User: The target is the 16S rRNA methyltransferase RsmD from Nitrospirota: MRISGGSAKGRRTATKKQLLGSPRKGRIRPTRAKVREALFDILRHSIGGSTFVDLYAGTGTVGLESLSRGAVRAVFIEPDPVMTEIIKRNAQEFGFSERAYFFPGRADEFLQRAASAHEHYDILFLDPPYHSDELERILPVIGRTDVLSTDGVVVVEHYFKKKLPDQFGFLRMQKCYRYGDTVLTFYKRALA

The starting minibinder is: MRDAIDLNIDDIVFRVGRDGRVKERLADEPRFDPALPPEALERMDLTPMERGIAKSALEVLRDQ

Predicted structure:
């Protein structure tokens, strides 16, 4: 995402290799920046005015980009309080503090809390650790937890060899987009 | 108390140390490249927000 004007994609690999002291040496990999740009291009007509959940926030890059692109609320799920503080400070620097919400717990704890409070969100984004069993653990939970708004979407970023089910609970796979070894898979509520 | 924070941004791991120097490696590589001074971050192909994450990490380290 391009916050405040820079585009990581726009400067491309040549800029990266020519930076002072950059050690990245032209090793070509599909970058998460490229996947992140594609994500928000796909979401371009739904992100404005939306409530966005960064379910495995880490540095919060995706959730912060959602705010820059017009989400009215982003929730950052991150159990490490040091990482949460980093996200809070970065959000403050860019003027997003009033639209950034933090849950300092695990994804399943957040989903249970939100369901009990009858909270609904427009976009749930998942990028758990790439080669872990976390997707197998959390997807069934999302599929039975009523936290997605009627027209909402669940987006899963995953390794291309990880096979995801066509349906879990009330969610049905809509489309997959592949960028090198990374896939973005979209789920929505199953229609009657 | 942490002496450094590792930040995963777009398949690159940035290690921010208490002295403000930054190391980086590809996520699938075991070793970091030599440390860069803090001002080198402005010349890296990073967005202002990504540079802000690194700055915030340094602030958190120093506030501990």
């Amino acid at each position: 995402m391009r916050i405040s004007g820079g585009s990581a994609k726009g400067r491309r690999t040549a800029t990266k290799k020519q930076l002072l002291g950059s050690p990245r040496k032209g090793r070509i990999r599909p970058t998460r920046a490229k996947v992140r740009e594609a994500l928000f291009d796909i979401l371009r007509h739904s992100i404005g005015g939306s409530t966005f959940v960064d379910l495995y926030a880490g540095t919060g890059t995706v959730g912060l980009e959602s705010l820059s692109r017009g989400a009215v609320r982003a929730v950052f799920i991150e159990p490490d309080p040091v990482m949460t503080e980093i996200i809070k400070r970065n959000a403050q620097e860019f003027g997003f503090s009033e639209r950034a919400y933090f849950f300092p717990g695990r994804a399943d704890e957040f989903l249970q809390r939100a369901a009990s409070a009858h909270e609904h969100y427009d976009i749930l984004f998942l990028d758990p650790p790439y080669h872990s069993d976390e997707l197998e653990r959390i997807l069934p939970v999302i599929g039975r937890t009523d936290v997605l708004s009627t027209d909402g979407v669940v987006v899963v970023e995953h390794y291309f060899k990880k096979k995801l089910p066509d349906q879990f609970g009330f969610l049905r796979m809509q489309k997959c987009y592949r960028y090198g070894d990374t896939v973005l898979t979209f789920y929505k509520r199953a229609l009657a | 108390m942490r002496d450094a924070i590792d930040l995963n941004i777009d398949d690159i791991v940035f290690r921010v140390g208490r002295d403000g120097r930054v190391k980086e490696r590809l996520a699938d590589e075991p070793r970091f490249d030599p440390a860069l001074p803090p001002e080198a971050l402005e010349r890296m192909d990073l967005t202002p927000m990504e540079r802000g994450i690194a700055k915030s990490a340094l602030e958190v380290l120093r506030d501990q």

Where does it sit?

Expert: The binder's first strand and its helix cover target Thr59, Val82, Met83 and Ile86, while acidic binder side chains pair with target Arg36 and Arg89. All structures and binding changes here are computed, coming from a model's assessment of each variant's interface rather than from measurement.

User: What does E59D do?

Expert: Binder Glu59, in the helix, forms a salt bridge with target Arg89. The variant is predicted to bind worse. The binder shifts and Asp59 only grazes the arginine, probably because it has the same charge but less reach.

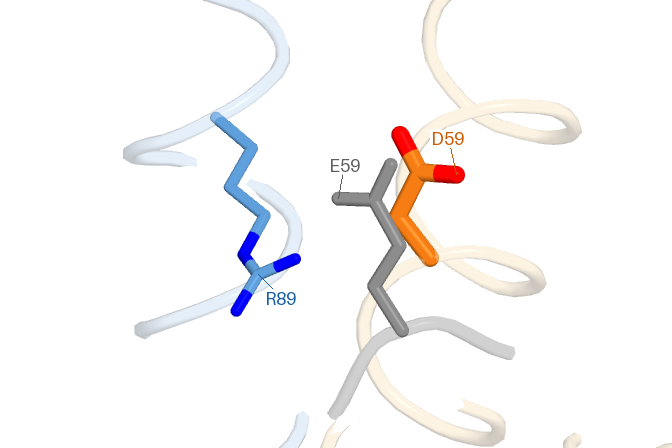
E59D beside target Arg89, with the old side chain gray, the new one orange and the target's residues blue. These views use one predicted model apiece and draw its polar contacts as dashes; only those that persist from model to model count as bonds in the text.

User: What about R43G/D45I?

Expert: Both are binder loop positions: Arg43 has no consistent target contact, and Asp45 rests against target Arg11. The predicted effect is strongly negative. The binder cannot be placed reliably, so added flexibility from glycine and the loss of a polar side chain are only possible causes.

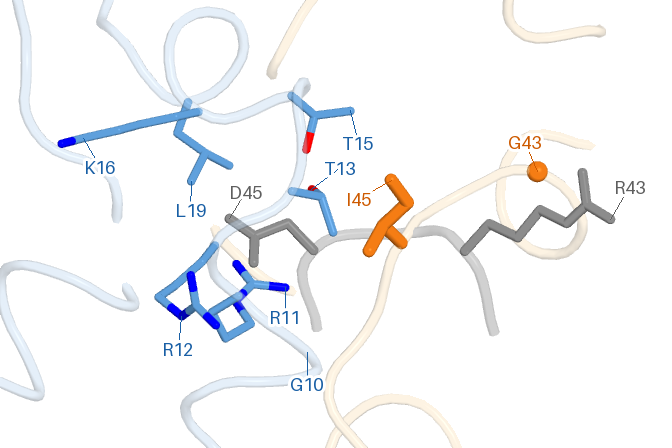
R43G/D45I with nearby target residues including Arg11, Arg12 and Lys16.

User: And E24Q/D28E?

Expert: Neither binder Glu24, in the third strand, nor loop residue Asp28 steadily touches the target. This variant is predicted to bind better and becomes the working design, the base for further substitutions. In an adjusted pose, Gln24 lies against target Leu19, Glu28 brushes target Arg27, and binder Met49 reaches target Ala8. A neutral amide may suit the leucine better than a charge does, though neither substitution is tested alone.

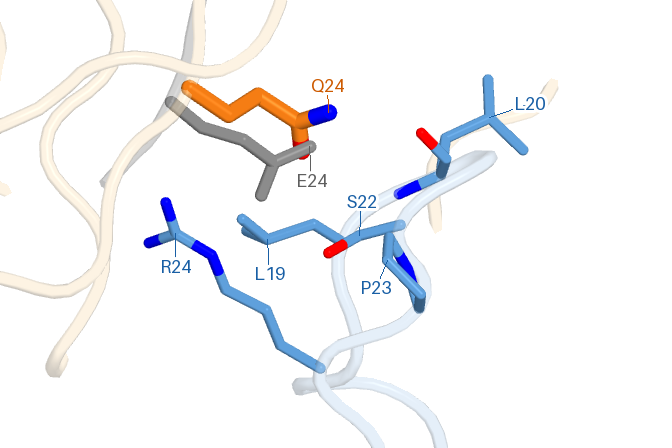
E24Q with target Leu19, Leu20, Ser22, Pro23 and Arg24.

User: How does F14Y/E28D/L36E fare?

Expert: Binder Phe14, in the second strand, has no regular target partner; in the loops, Glu28 brushes target Arg27 and Leu36 meets target Leu20. The predicted effect is positive, so the working design takes all three, restoring Asp28. None of the new residues holds a target contact. As the binder shifts, its Met49 trades target Ala8 for Phe96, and its Glu29 loses a salt bridge to target Arg27. These contacts do not explain the gain.

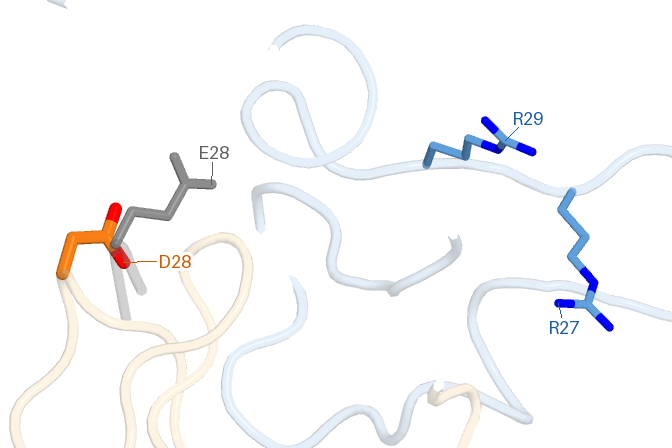
E28D with target Arg27 and Arg29.

User: What happens with Y14Q/E50T?

Expert: Binder Tyr14 makes no lasting target contact, while Glu50, in the helix, pairs with target Arg36 and touches Thr61. The variant is predicted to bind far worse than the working design, and no dependable placement emerges. Threonine removes a charge and favors helices less, while losing the aromatic ring at position 14 could weaken the fold; either might contribute.

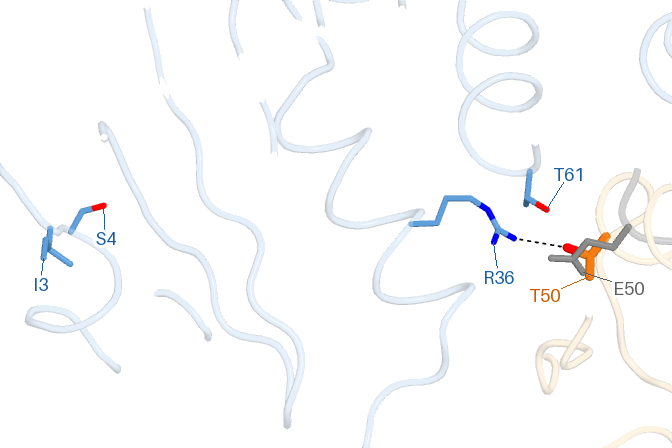
E50T with target Ile3, Ser4, Arg36 and Thr61.

User: What does L46F do?

Expert: Binder Leu46 sits in a loop without a steady target partner. With phenylalanine there, the design is predicted to bind better, and the substitution is kept. Phe46 has no steady partner either, but the pose moves and binder Gln24 settles against target Leu20. Binder Met49 loses target Phe96 and its backbone hydrogen bond to Asn90, and binder Glu50 gives up target Arg36, so that salt bridge appears dispensable. The benefit may be indirect, through the loop's shape.

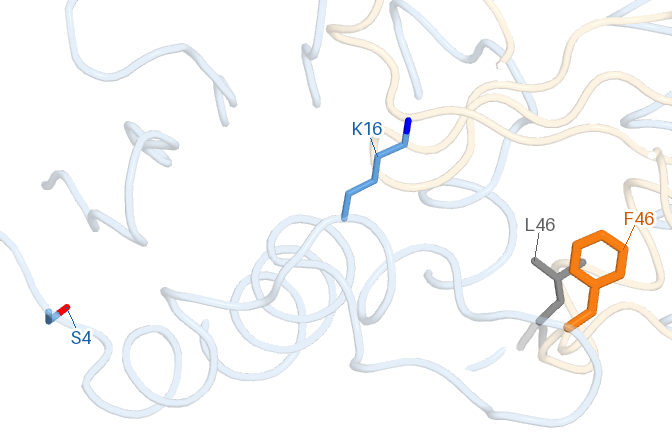
L46F with target Ser4 and Lys16.

User: And I5P?

Expert: Binder Ile5, in the first strand, nestles against target Val82 and Ile86. Here the predicted effect is large and negative. The binder adopts a different pose, with Pro5 against target Ile28. Proline lacks a backbone amide hydrogen, so it probably distorts the strand as well as giving up the hydrophobic fit.

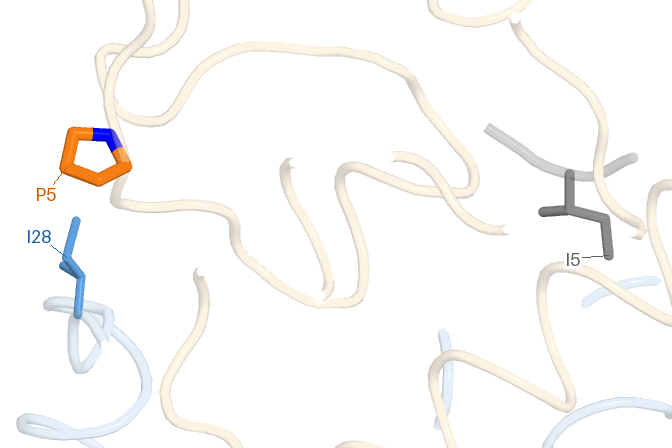
I5P near target Ile28, with the old binder superimposed on the new pose.

User: What about E29S?

Expert: Binder loop residue Glu29 now lies along target Lys16 and forms a salt bridge with it. The serine variant is predicted to bind much worse. Its placement is uncertain, but a short, neutral side chain cannot preserve that charge pair, which is a likely reason.

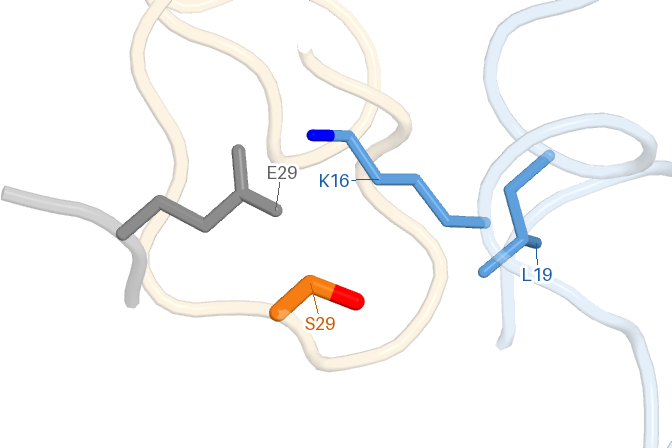
E29S with target Lys16 and Leu19, the variant superimposed on the earlier design's pose.

User: How does M49H compare?

Expert: Binder Met49, early in the helix, contacts target Thr61 and Leu64. The predicted effect is negative. His49 keeps those neighbors, but the binder moves: its Asp11 and Gln24 hydrogen-bond to the backbone of target Arg32 and Ala14 respectively, its Ile12 meets target Leu19, and Gln24 leaves target Leu20. Flexible methionine may fit this spot better than a rigid ring.

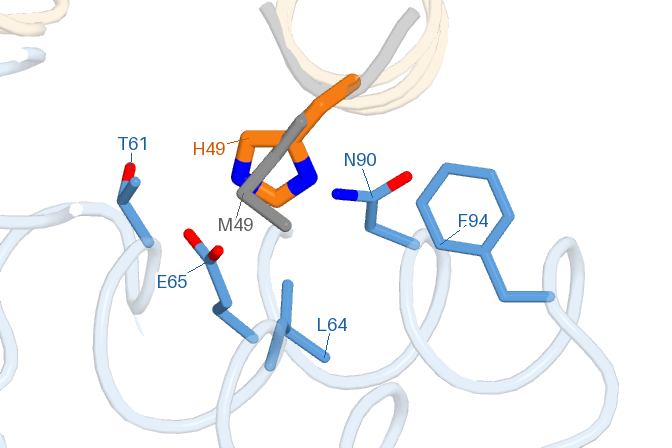
M49H with target Thr61, Leu64, Glu65, Asn90 and Phe94.

User: And M49W/V60F?

Expert: Besides Met49, this replaces binder Val60, which sits farther along the helix against target Glu85, Ile86 and Arg89. The pair is predicted to bind worse. Trp49 adds target Phe94 and Phe96 to methionine's partners, while Phe60 touches target Val82 and Glu85. Binder Glu50 gains a salt bridge to target Lys16, but binder Ile5, Gln24 and Ser56 lose target Val82, Leu20 and Ile86 respectively. One or both bulky rings may push the binder out of position.

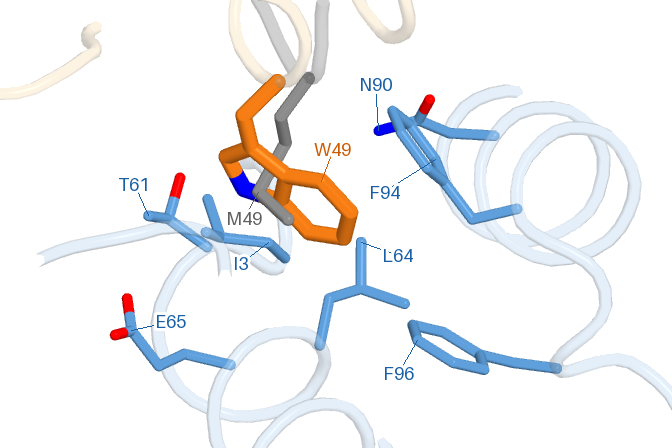
M49W with target residues including Thr61, Leu64, Phe94 and Phe96.

User: What does M44Y do?

Expert: Binder Met44 is a loop residue with no persistent target contact. The substitution has a negative predicted effect. Tyr44 finds no partner either, although the pose shifts and binder Lys55 pairs with target Glu93. The contacts leave this result unexplained.

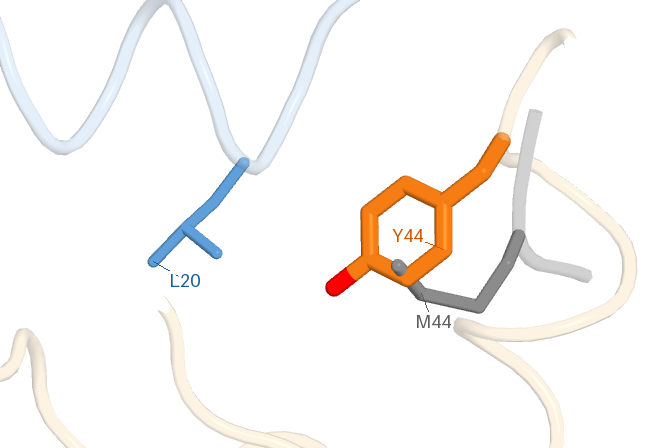
M44Y with target Leu20.

User: What about Q24P/E29D?

Expert: Binder Gln24 rests on target Leu20 and hydrogen-bonds to its backbone, while binder Glu29 pairs with target Lys16. This variant is predicted to bind far worse. In the shifted pose, Pro24 touches target Leu19, Asp29 has no stable partner, and binder Leu26 loses target Leu20. Like serine, aspartate may fail to reach the lysine, but proline could also disturb the strand.

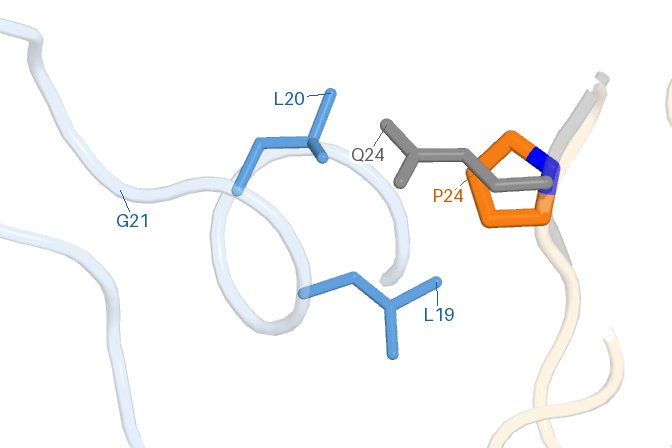
Q24P with target Leu19, Leu20 and Gly21.

User: How does D10K/I53S fare?

Expert: Binder loop residue Asp10 lies against target Pro30, Arg32 and Ala33 and forms a salt bridge with Arg36. Binder Ile53, in the helix, touches target Thr59. The predicted effect is strongly negative, with no trustworthy pose. Lysine could be repelled by the arginines and serine offers less nonpolar surface, but their shares cannot be separated.

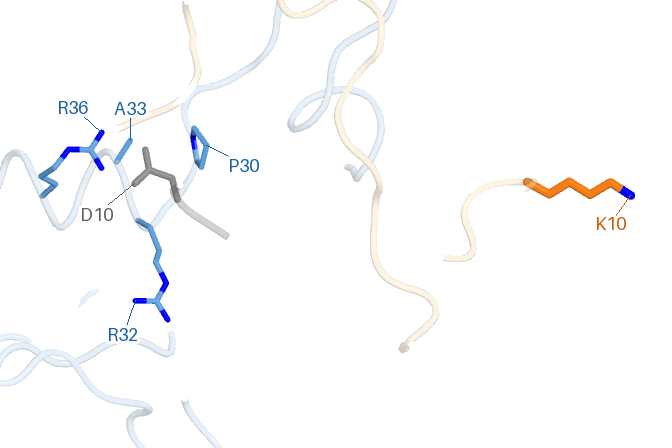
D10K with target Pro30, Arg32, Ala33 and Arg36, the variant superimposed on the earlier design's pose.

User: And L26S/D45Y?

Expert: Binder Leu26, in the third strand, fits against target Lys16, Leu19 and Leu20. Binder Asp45 now hydrogen-bonds with target Arg27, using backbone atoms on both sides. The variant is predicted to bind much worse. Ser26 disengages, and Tyr45 only skims target Leu19, Gly21, Ser22 and Arg27. Binder Pro48 reaches target Phe94 as binder Gln24 slips off target Leu20. Lost hydrophobic contact, lost hydrogen bonds or both may be responsible.

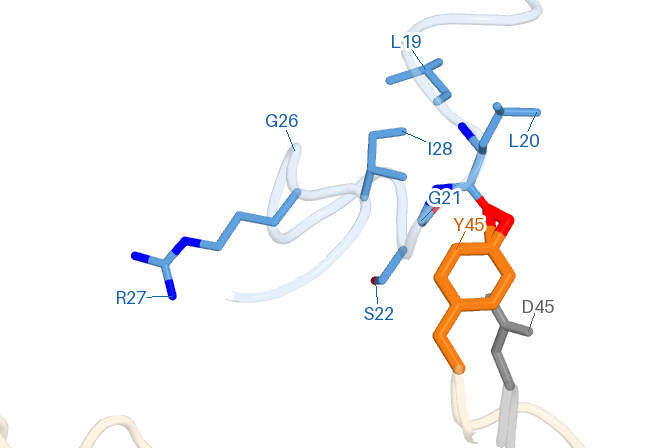
D45Y with target residues including Leu19, Gly21, Ser22 and Arg27.

User: What does Q24Y do?

Expert: Binder Gln24 touches target Leu20 and hydrogen-bonds to its backbone. With tyrosine, the predicted effect is negative. Tyr24 retains these interactions in a shifted pose, so the contacts give no clear reason; the larger ring may be harder to accommodate.

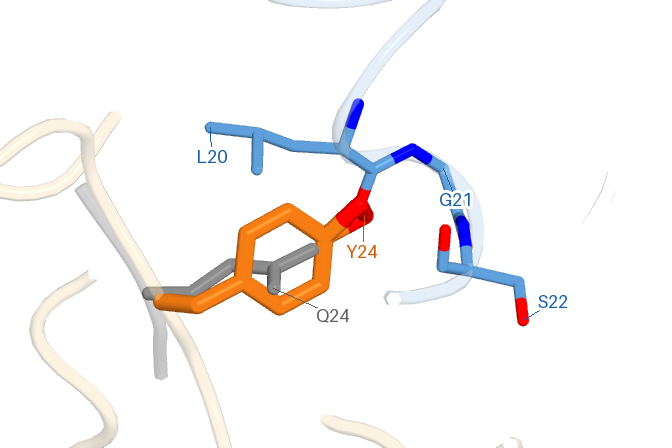
Q24Y with target Leu20, Gly21 and Ser22.

User: Which design comes out best overall?

Expert: The working design carrying F14Y/E24Q/L36E/L46F is predicted to bind far better than the start, and its interface is modelled with confidence. Its sequence is: MRDAIDLNIDDIVYRVGRDGRVKQRLADEPRFDPAEPPEALERMDFTPMERGIAKSALEVLRDQ

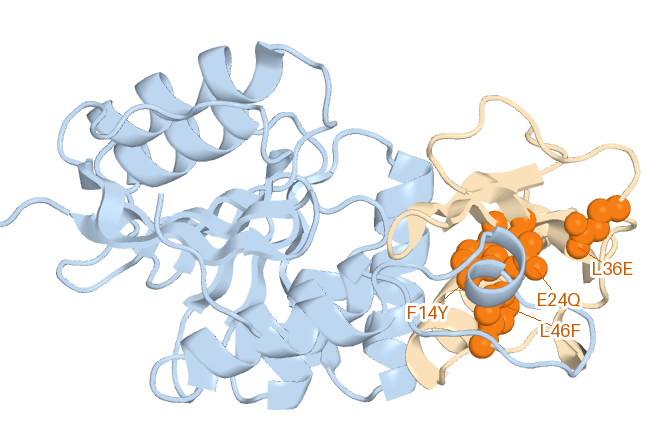
The final complex, with the target pale blue, the binder pale orange and side chains that differ from the start as orange spheres.

User: What does this target want from a binder?

Expert: The predictions favor acidic side chains facing the target's basic ones: binder Asp10 at target Arg36, Glu29 at target Lys16, and Glu59 at target Arg89. Glutamate's reach appears to matter at 59 and perhaps at 29.

They also favor aliphatic side chains on the nonpolar patches: binder Ile5 and Val60 around target Ile86, Leu26 against target Leu19 and Leu20, Ile53 on target Thr59, and flexible Met49 beside target Thr61 and Leu64. Binder Gln24 and Asp45 supply hydrogen bonds to the target's backbone. The evidence for binder positions 10, 26, 45, 53 and 60 comes only from combined substitutions, so it is less certain.

The predictions argue against proline in the contacting strands, positive charge near target Arg32 and Arg36, shortened salt-bridge partners, and rings at binder positions 24, 44 or 49, even when a ring preserves or adds contacts.